The target is a CHAP domain-containing protein from Acidocella, possibly just one domain of it, and the binder is a nanobody.

Target sequence: MAHFDKDKFAEYITAHVSKQRFGEGRCAHYVRMALAAAGMRPVTWPEPARLWGGTLLALGFIPVPAPNYVPQKGDIVVIQPVKAGEAGHIEGYNGKNWVSDFVQDDFWPSHMYAKAKPGFVVYRRAD

Starting nanobody: QVQLVESGGGLVQPGRSLRLSCAASGYDFEYNAFAWYRQAPGKQRELVASIYQGDITLYADSVKGRFTISRDNGKNTVYLQMNSLKPEDTAVYYCNVVGTDYWGQGTQVTVSS

The two are predicted to dock like this:
Amino acid sequence: MAHFDKDKFAEYITAHVSKQRFGEGRCAHYVRMALAAAGMRPVTWPEPARLWGGTLLALGFIPVPAPNYVPQKGDIVVIQPVKAGEAGHIEGYNGKNWVSDFVQDDFWPSHMYAKAKPGFVVYRRAD
Amino acid sequence: QVQLVESGGGLVQPGRSLRLSCAASGYDFEYNAFAWYRQAPGKQRELVASIYQGDITLYADSVKGRFTISRDNGKNTVYLQMNSLKPEDTAVYYCNVVGTDYWGQGTQVTVSS
């Protein structure tokens, strides 16, 4: 019935991070692979993370309101880039950490993001 | 750098309508989400409505069926159509880029007979 296996998503994304410290700059690739492992296979997808909102909507994710937000396993965040034209960032919550192409210590993937705090949208699928 | 300017507030009688506008400047208007918040004196700021890519909208229960949020990507503008206004809707209304501290200056809406 439900097609998004949140436990499998969390296990896969955590286990399959890049071997390079702080990843390899391919956050959307890693989130896409974890989505696929969890039963969420997009037909098409954009390369830059900043454009992934539409892809997540097409997979049946819906935005989560910002006030009083509490992360849940399987949540995905799309963060707009610090500078115009850059890729932006996408990350998934495994129940403990935000994970992209590496396991992040914080919500923000880098000091530059934490300083700039660009716009972002949290997406969740009800299953 | 994102700037937000609200307009369209005013004094109106109960049952009337107002349309608020939020002119946004900056990059990537289409891929950001926007929200209207309001704050009445002595109360906490509360979410009124939000709009996401694909025109997905969310509303506070207190305004459902009366308020409509919309956006025009060609004009970089977000709107709040407020119908059937009640005295309880009296507040300063703020536009916000979701996920940020980017706020407008606010526009006062007063609903009184």

The site spans a helical stretch from Arg50 to Leu57, a strand bearing Phe120 and Val121, and nearby loops. Numbering runs sequentially along each chain, not by an antibody scheme.

All structures and binding changes here are computed, not observed. Each design makes replacements in the nanobody and is compared with the baseline, the best design so far.

## Design 1: position 100

Would the threonine 100 to valine variant bind the target better or worse than the starting nanobody?

Prediction: Better. In CDR3, Thr100 grazes the target's Lys117, Pro118 and Gly119, and valine still brushes Pro118 and Gly119. Swapping a hydroxyl for a methyl may suit this surface, though such faint contacts explain little. Val100 joins the baseline.

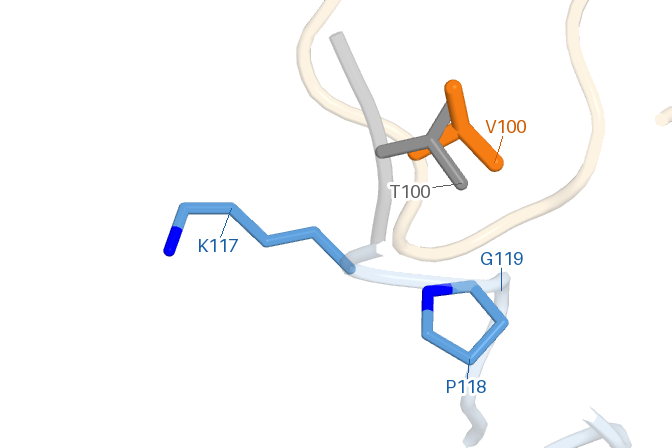
Threonine 100 (gray) to valine (orange), with the target's Lys117, Pro118 and Gly119 in blue. Only one of the repeated predictions is pictured each time, with dashes for its possible hydrogen bonds; a bond that most other predictions lack is treated as absent in the text.

## Design 2: position 54

True or false: changing the binder's glycine 54 to leucine weakens binding.

Prediction: False; binding tightens. This CDR2 glycine has no steady contact, whereas leucine rests against the target's Gly54 and Leu57, probably burying nonpolar helix surface. The binder's Gln53 also gains contact with the target's Gly54. Leu54 is kept.

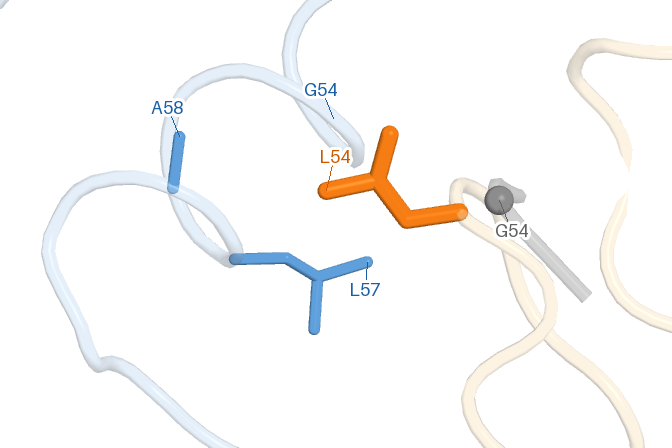
Glycine 54 to leucine, beside the target's Gly54, Leu57 and Ala58.

## Design 3: position 99

Does changing glycine 99 to methionine leave affinity intact?

Prediction: No, it drops sharply. Gly99 in CDR3 skims the target's Gly119 and Phe120. Methionine presses against target Ala66 and Phe120, but the binder's Val98 loses target Val121. A side chain here may disturb its neighbor's fit.

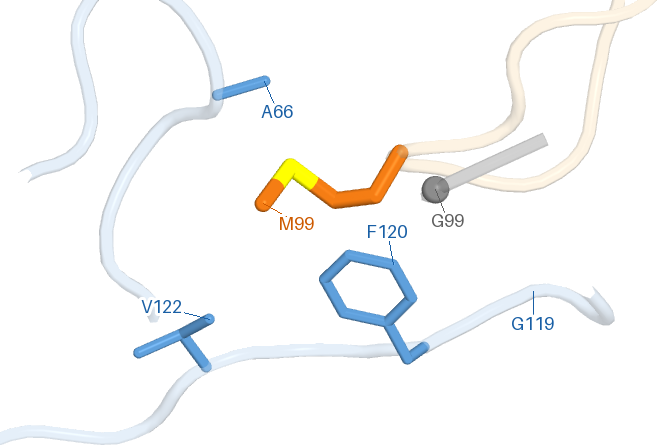
Glycine 99 to methionine, near the target's Ala66, Gly119, Phe120 and Val122.

## Design 4: position 52

Can you tell whether changing tyrosine 52 to leucine makes binding more or less avid?

Prediction: Far less avid. Tyr52 in CDR2 lies against the target's Pro63 and Val121, a nonpolar patch suited to a broad ring. The variant cannot be placed reliably, so its contacts are unknown.

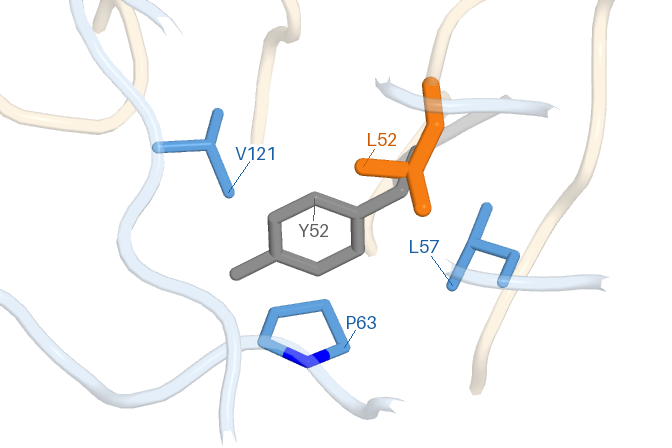
Tyrosine 52 to leucine, with the target's Leu57, Pro63 and Val121.

## Design 5: positions 58 and 98

Does changing leucine 58 to valine and valine 98 to threonine tighten binding?

Prediction: No, it loosens. In CDR2, Leu58 grazes target Pro63 and Pro65, and valine reaches only Pro65. Thr98 keeps the backbone hydrogen bond with target Phe120 and adds another, but gives up Val121. Lost nonpolar contact at either position could be responsible.

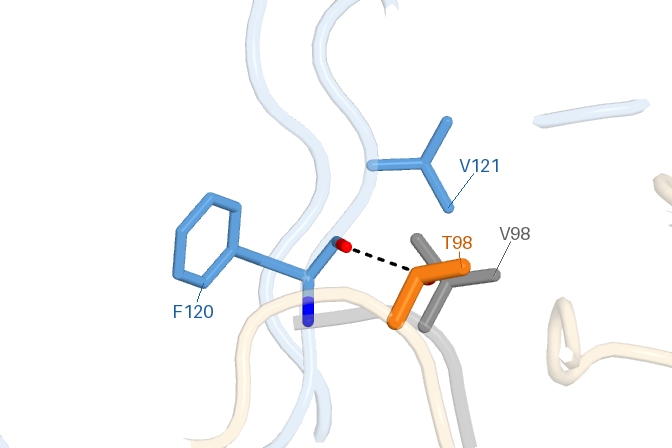
Valine 98 to threonine, beside the target's Phe120 and Val121.

## Design 6: position 53

Would changing glutamine 53 to tryptophan help or hurt binding?

Prediction: It hurts greatly. Gln53 in CDR2 sits against the target's Gly53 and Gly54, hydrogen bonding to the latter's backbone. Tryptophan touches both and adds target Leu51, but loses that bond. Exposed backbone here seems to favor a slim polar partner.

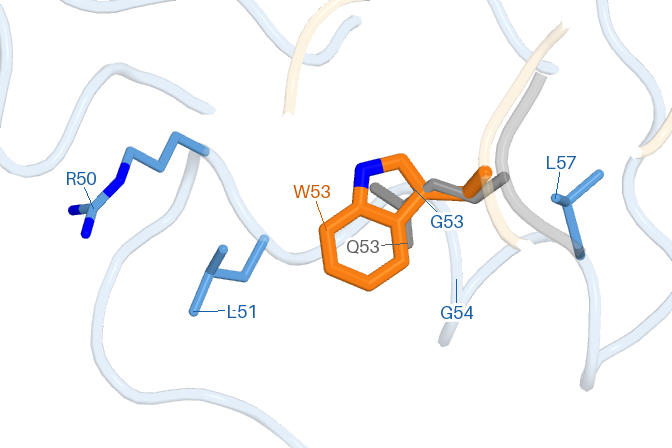
Glutamine 53 to tryptophan, along the target's Arg50, Leu51, Gly53, Gly54 and Leu57.

## Design 7: positions 54 and 99

True or false: changing leucine 54 to tyrosine and glycine 99 to leucine weakens binding.

Prediction: True, by a wide margin. No dependable pose emerges. Both replacements add bulk, against the target's helix and near its Phe120 respectively. Design 3 casts suspicion on position 99, but Tyr54 may contribute.

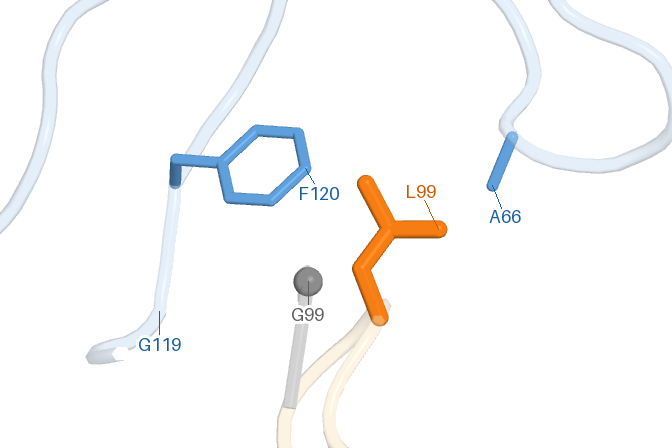
Glycine 99 to leucine, near the target's Ala66, Gly119 and Phe120.

## Design 8: position 27

Does affinity survive changing tyrosine 27 to leucine?

Prediction: Yes, it is about the same. Tyr27 in CDR1 contacts target Ala84 and Gly85, while leucine finds no steady partner. Other contacts rearrange, perhaps compensating: the binder's Asp28 loses its salt bridge to target Arg50, while framework Tyr37 and Leu47 reach target Pro67. The baseline keeps Tyr27.

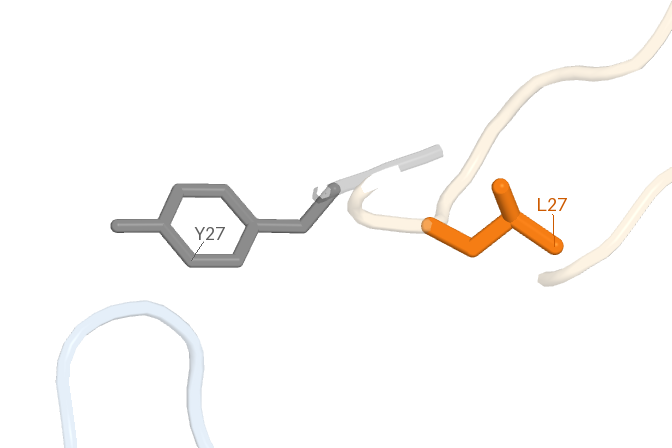
Tyrosine 27 to leucine, with the old binder laid onto the new pose and no target residue close enough to draw.

## Design 9: positions 28 and 54

Is binding more or less avid after changing aspartate 28 to alanine and leucine 54 to isoleucine?

Prediction: About equally avid. Alanine gives up the CDR1 salt bridge to target Arg50, which the binder's Tyr31 now touches. Isoleucine, like leucine, covers target Gly54 and Leu57. The salt bridge looks dispensable, unless the effects cancel. Neither replacement is kept.

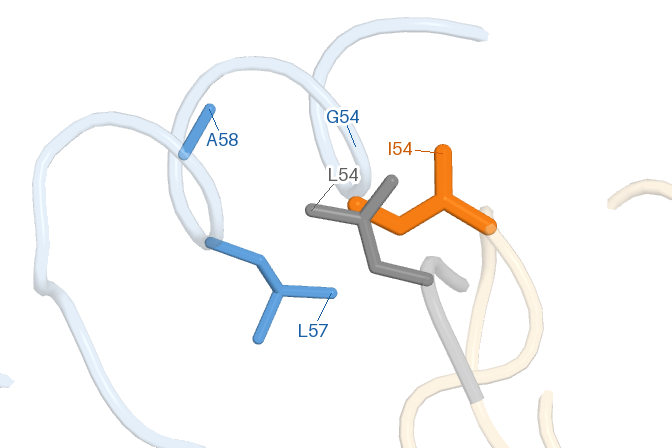
Leucine 54 to isoleucine, beside the target's Gly54, Leu57 and Ala58.

## Design 10: position 52

Does changing tyrosine 52 to valine give tighter binding?

Prediction: No, far weaker. As with leucine, the pose is uncertain. Valine is probably too short to replace the ring across target Pro63 and Val121.

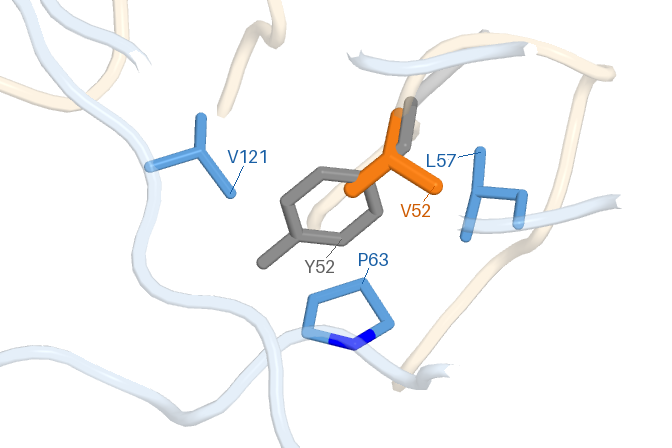
Tyrosine 52 to valine, laid onto the earlier design's pose, with the target's Leu57, Pro63 and Val121.

## Design 11: positions 28 and 56

After changing aspartate 28 to proline and isoleucine 56 to tyrosine, would the nanobody bind better or worse than the baseline?

Prediction: Better. Proline trades the salt bridge for contact with target Ala84. In CDR2, Ile56 touches target Leu57, while tyrosine's broader ring spans Leu57 and Pro63. The binder's Gln53 gains a hydrogen bond to the backbone of target Arg50, though its Leu54 loses target Leu57. Either replacement may drive the gain, and both enter the baseline.

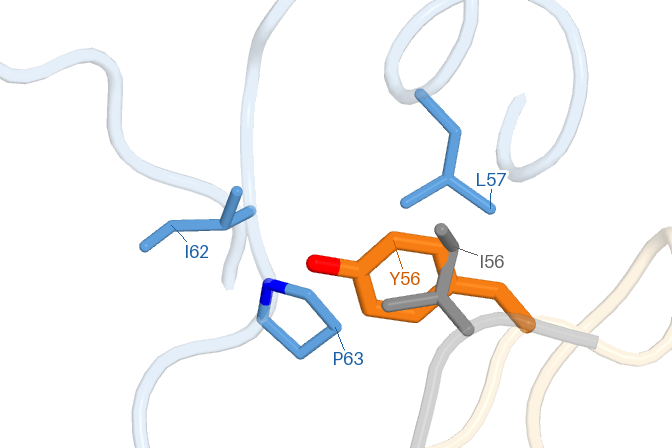
Isoleucine 56 to tyrosine, with the target's Leu57, Ile62 and Pro63.

## Design 12: position 31

True or false: changing tyrosine 31 to phenylalanine loosens binding.

Prediction: False; binding is roughly equal. Both rings lie against target Arg50 and Leu51, so the hydroxyl on this CDR1 residue seems unnecessary. Tyr31 stays.

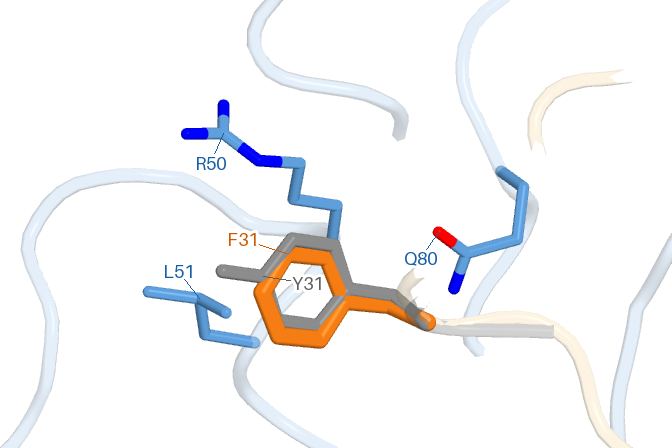
Tyrosine 31 to phenylalanine, near the target's Arg50, Leu51 and Gln80.

## Design 13: positions 33 and 99

Does changing alanine 33 to asparagine and glycine 99 to proline preserve affinity?

Prediction: No, it falls steeply. In CDR1, Asn33 grazes target Val121, as alanine does, and also Tyr123. Proline contacts target Gln80, Gly119, Phe120 and Val121, but the pose shifts and the binder's Tyr31 and Gln53 lose target Arg50. Rigid proline may distort CDR3, though its effect is not isolated.

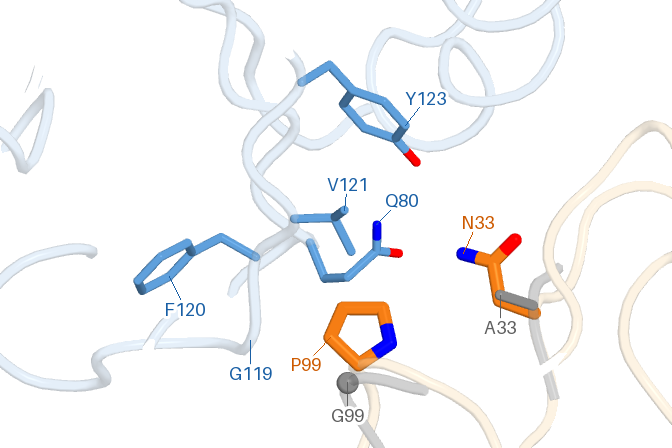
Glycine 99 to proline and alanine 33 to asparagine, with the old binder laid onto the new pose near the target's Gln80, Gly119, Phe120, Val121 and Tyr123.

## Design 14: position 28

Would you expect more or less avid binding from changing proline 28 to leucine?

Prediction: Much the same. Leucine loses the contact with target Ala84 at no clear cost, hinting that Tyr56 matters more in design 11. Pro28 remains.

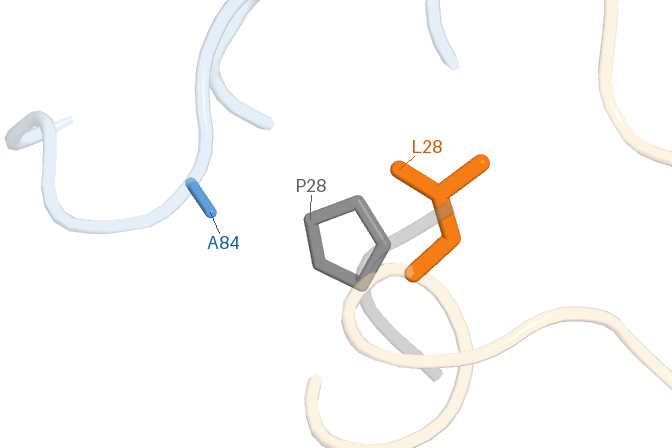
Proline 28 to leucine, near the target's Ala84.

## Design 15: position 52

With Tyr56 now in the binder, does changing tyrosine 52 to leucine tighten binding?

Prediction: No, it weakens greatly. Leucine touches target Leu57 and Pro63 but misses Val121, while the binder's Asn32 loses target Gln80 and its Gln53 loses packing against target Gly53. A nonpolar side chain alone seems insufficient without the ring's reach.

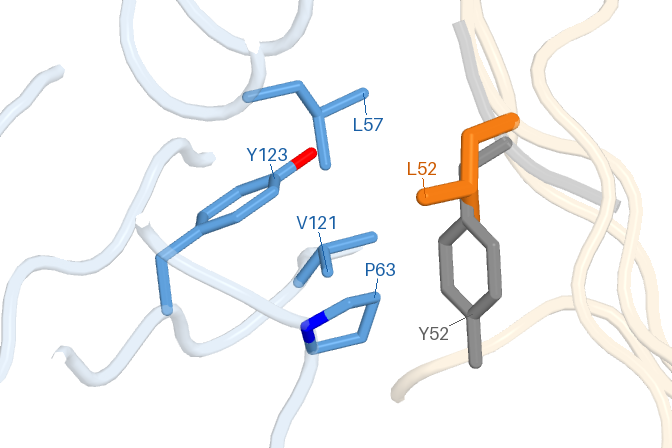
Tyrosine 52 to leucine, among the target's Leu57, Pro63, Val121 and Tyr123.

## Design 16: positions 31 and 99

Would changing tyrosine 31 to leucine and glycine 99 to serine improve or worsen binding?

Prediction: Binding worsens. Leu31 keeps target Arg50 and Leu51. Serine hydrogen bonds to the backbone of target Phe120, but the binder's Val98 loses its own bond there and its contact with target Val121. This again points to position 99, without clearing Leu31.

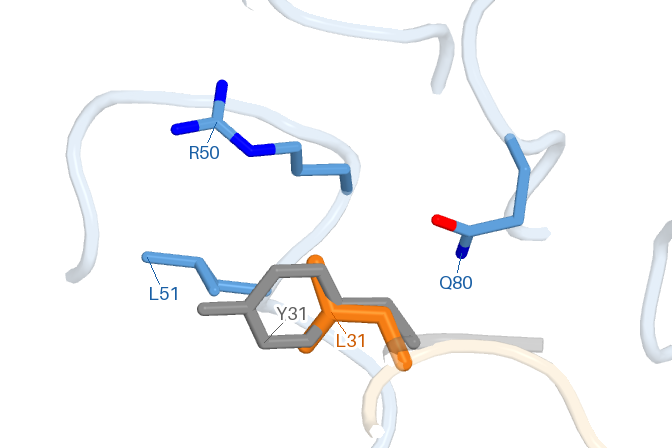
Tyrosine 31 to leucine, near the target's Arg50, Leu51 and Gln80.

## Design 17: positions 32 and 100

True or false: changing asparagine 32 to leucine and valine 100 to serine weakens binding.

Prediction: True. In CDR1, Leu32 still touches target Gln80, and Ser100, like valine, skims target Lys117 to Gly119. However, the binder's Gln53 loses hydrogen bonds to the backbone of target Arg50 and Gly53. A cost for serine would fit design 1, but either replacement could be responsible.

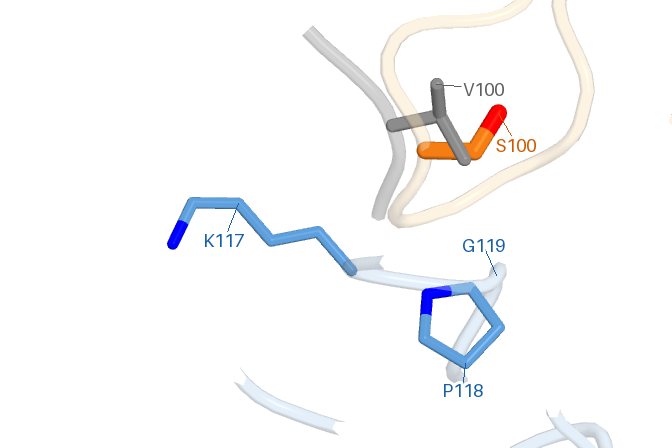
Valine 100 to serine, beside the target's Lys117, Pro118 and Gly119.

## What this target wants

The best overall is design 11, carrying Pro28, Leu54, Tyr56 and Val100. It is predicted to bind far better than the starting nanobody, with a confidently modelled interface.

Final sequence: QVQLVESGGGLVQPGRSLRLSCAASGYPFEYNAFAWYRQAPGKQRELVASIYQLDYTLYADSVKGRFTISRDNGKNTVYLQMNSLKPEDTAVYYCNVVGVDYWGQGTQVTVSS

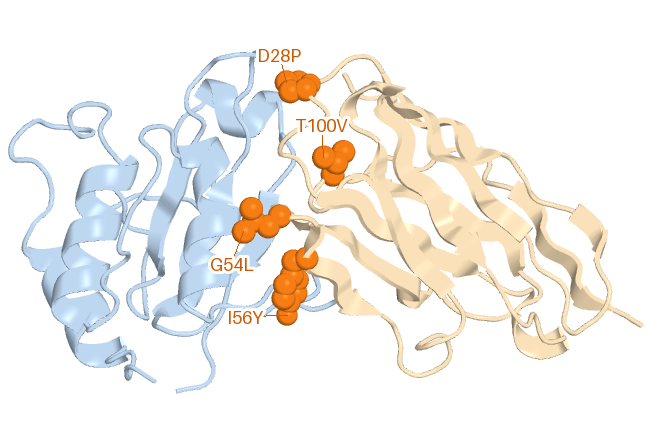
The final complex, with the target pale blue, the binder pale orange and side chains that differ from the start as orange spheres.

The predictions favor a binder anchored by CDR2. Tyr52 covers target Pro63 and Val121, Gln53 hydrogen bonds to the target's helical backbone, and leucine, or perhaps isoleucine, at 54 rests on that helix. Tyr56, spanning target Leu57 and Pro63, probably helps.

In CDR3, they favor Val98 pairing with the backbone of target Phe120 and touching Val121, glycine at 99, and nonpolar valine at 100. CDR1 looks more forgiving: either tyrosine or phenylalanine serves at 31, and positions 27 and 28 tolerate the replacements tried.

The predictions argue against smaller aliphatic residues at 52, tryptophan at 53 and replacing Gly99, although only methionine is tested alone there. Above all, they disfavor adding contacts at the expense of the backbone hydrogen bonds and nonpolar packing already in place.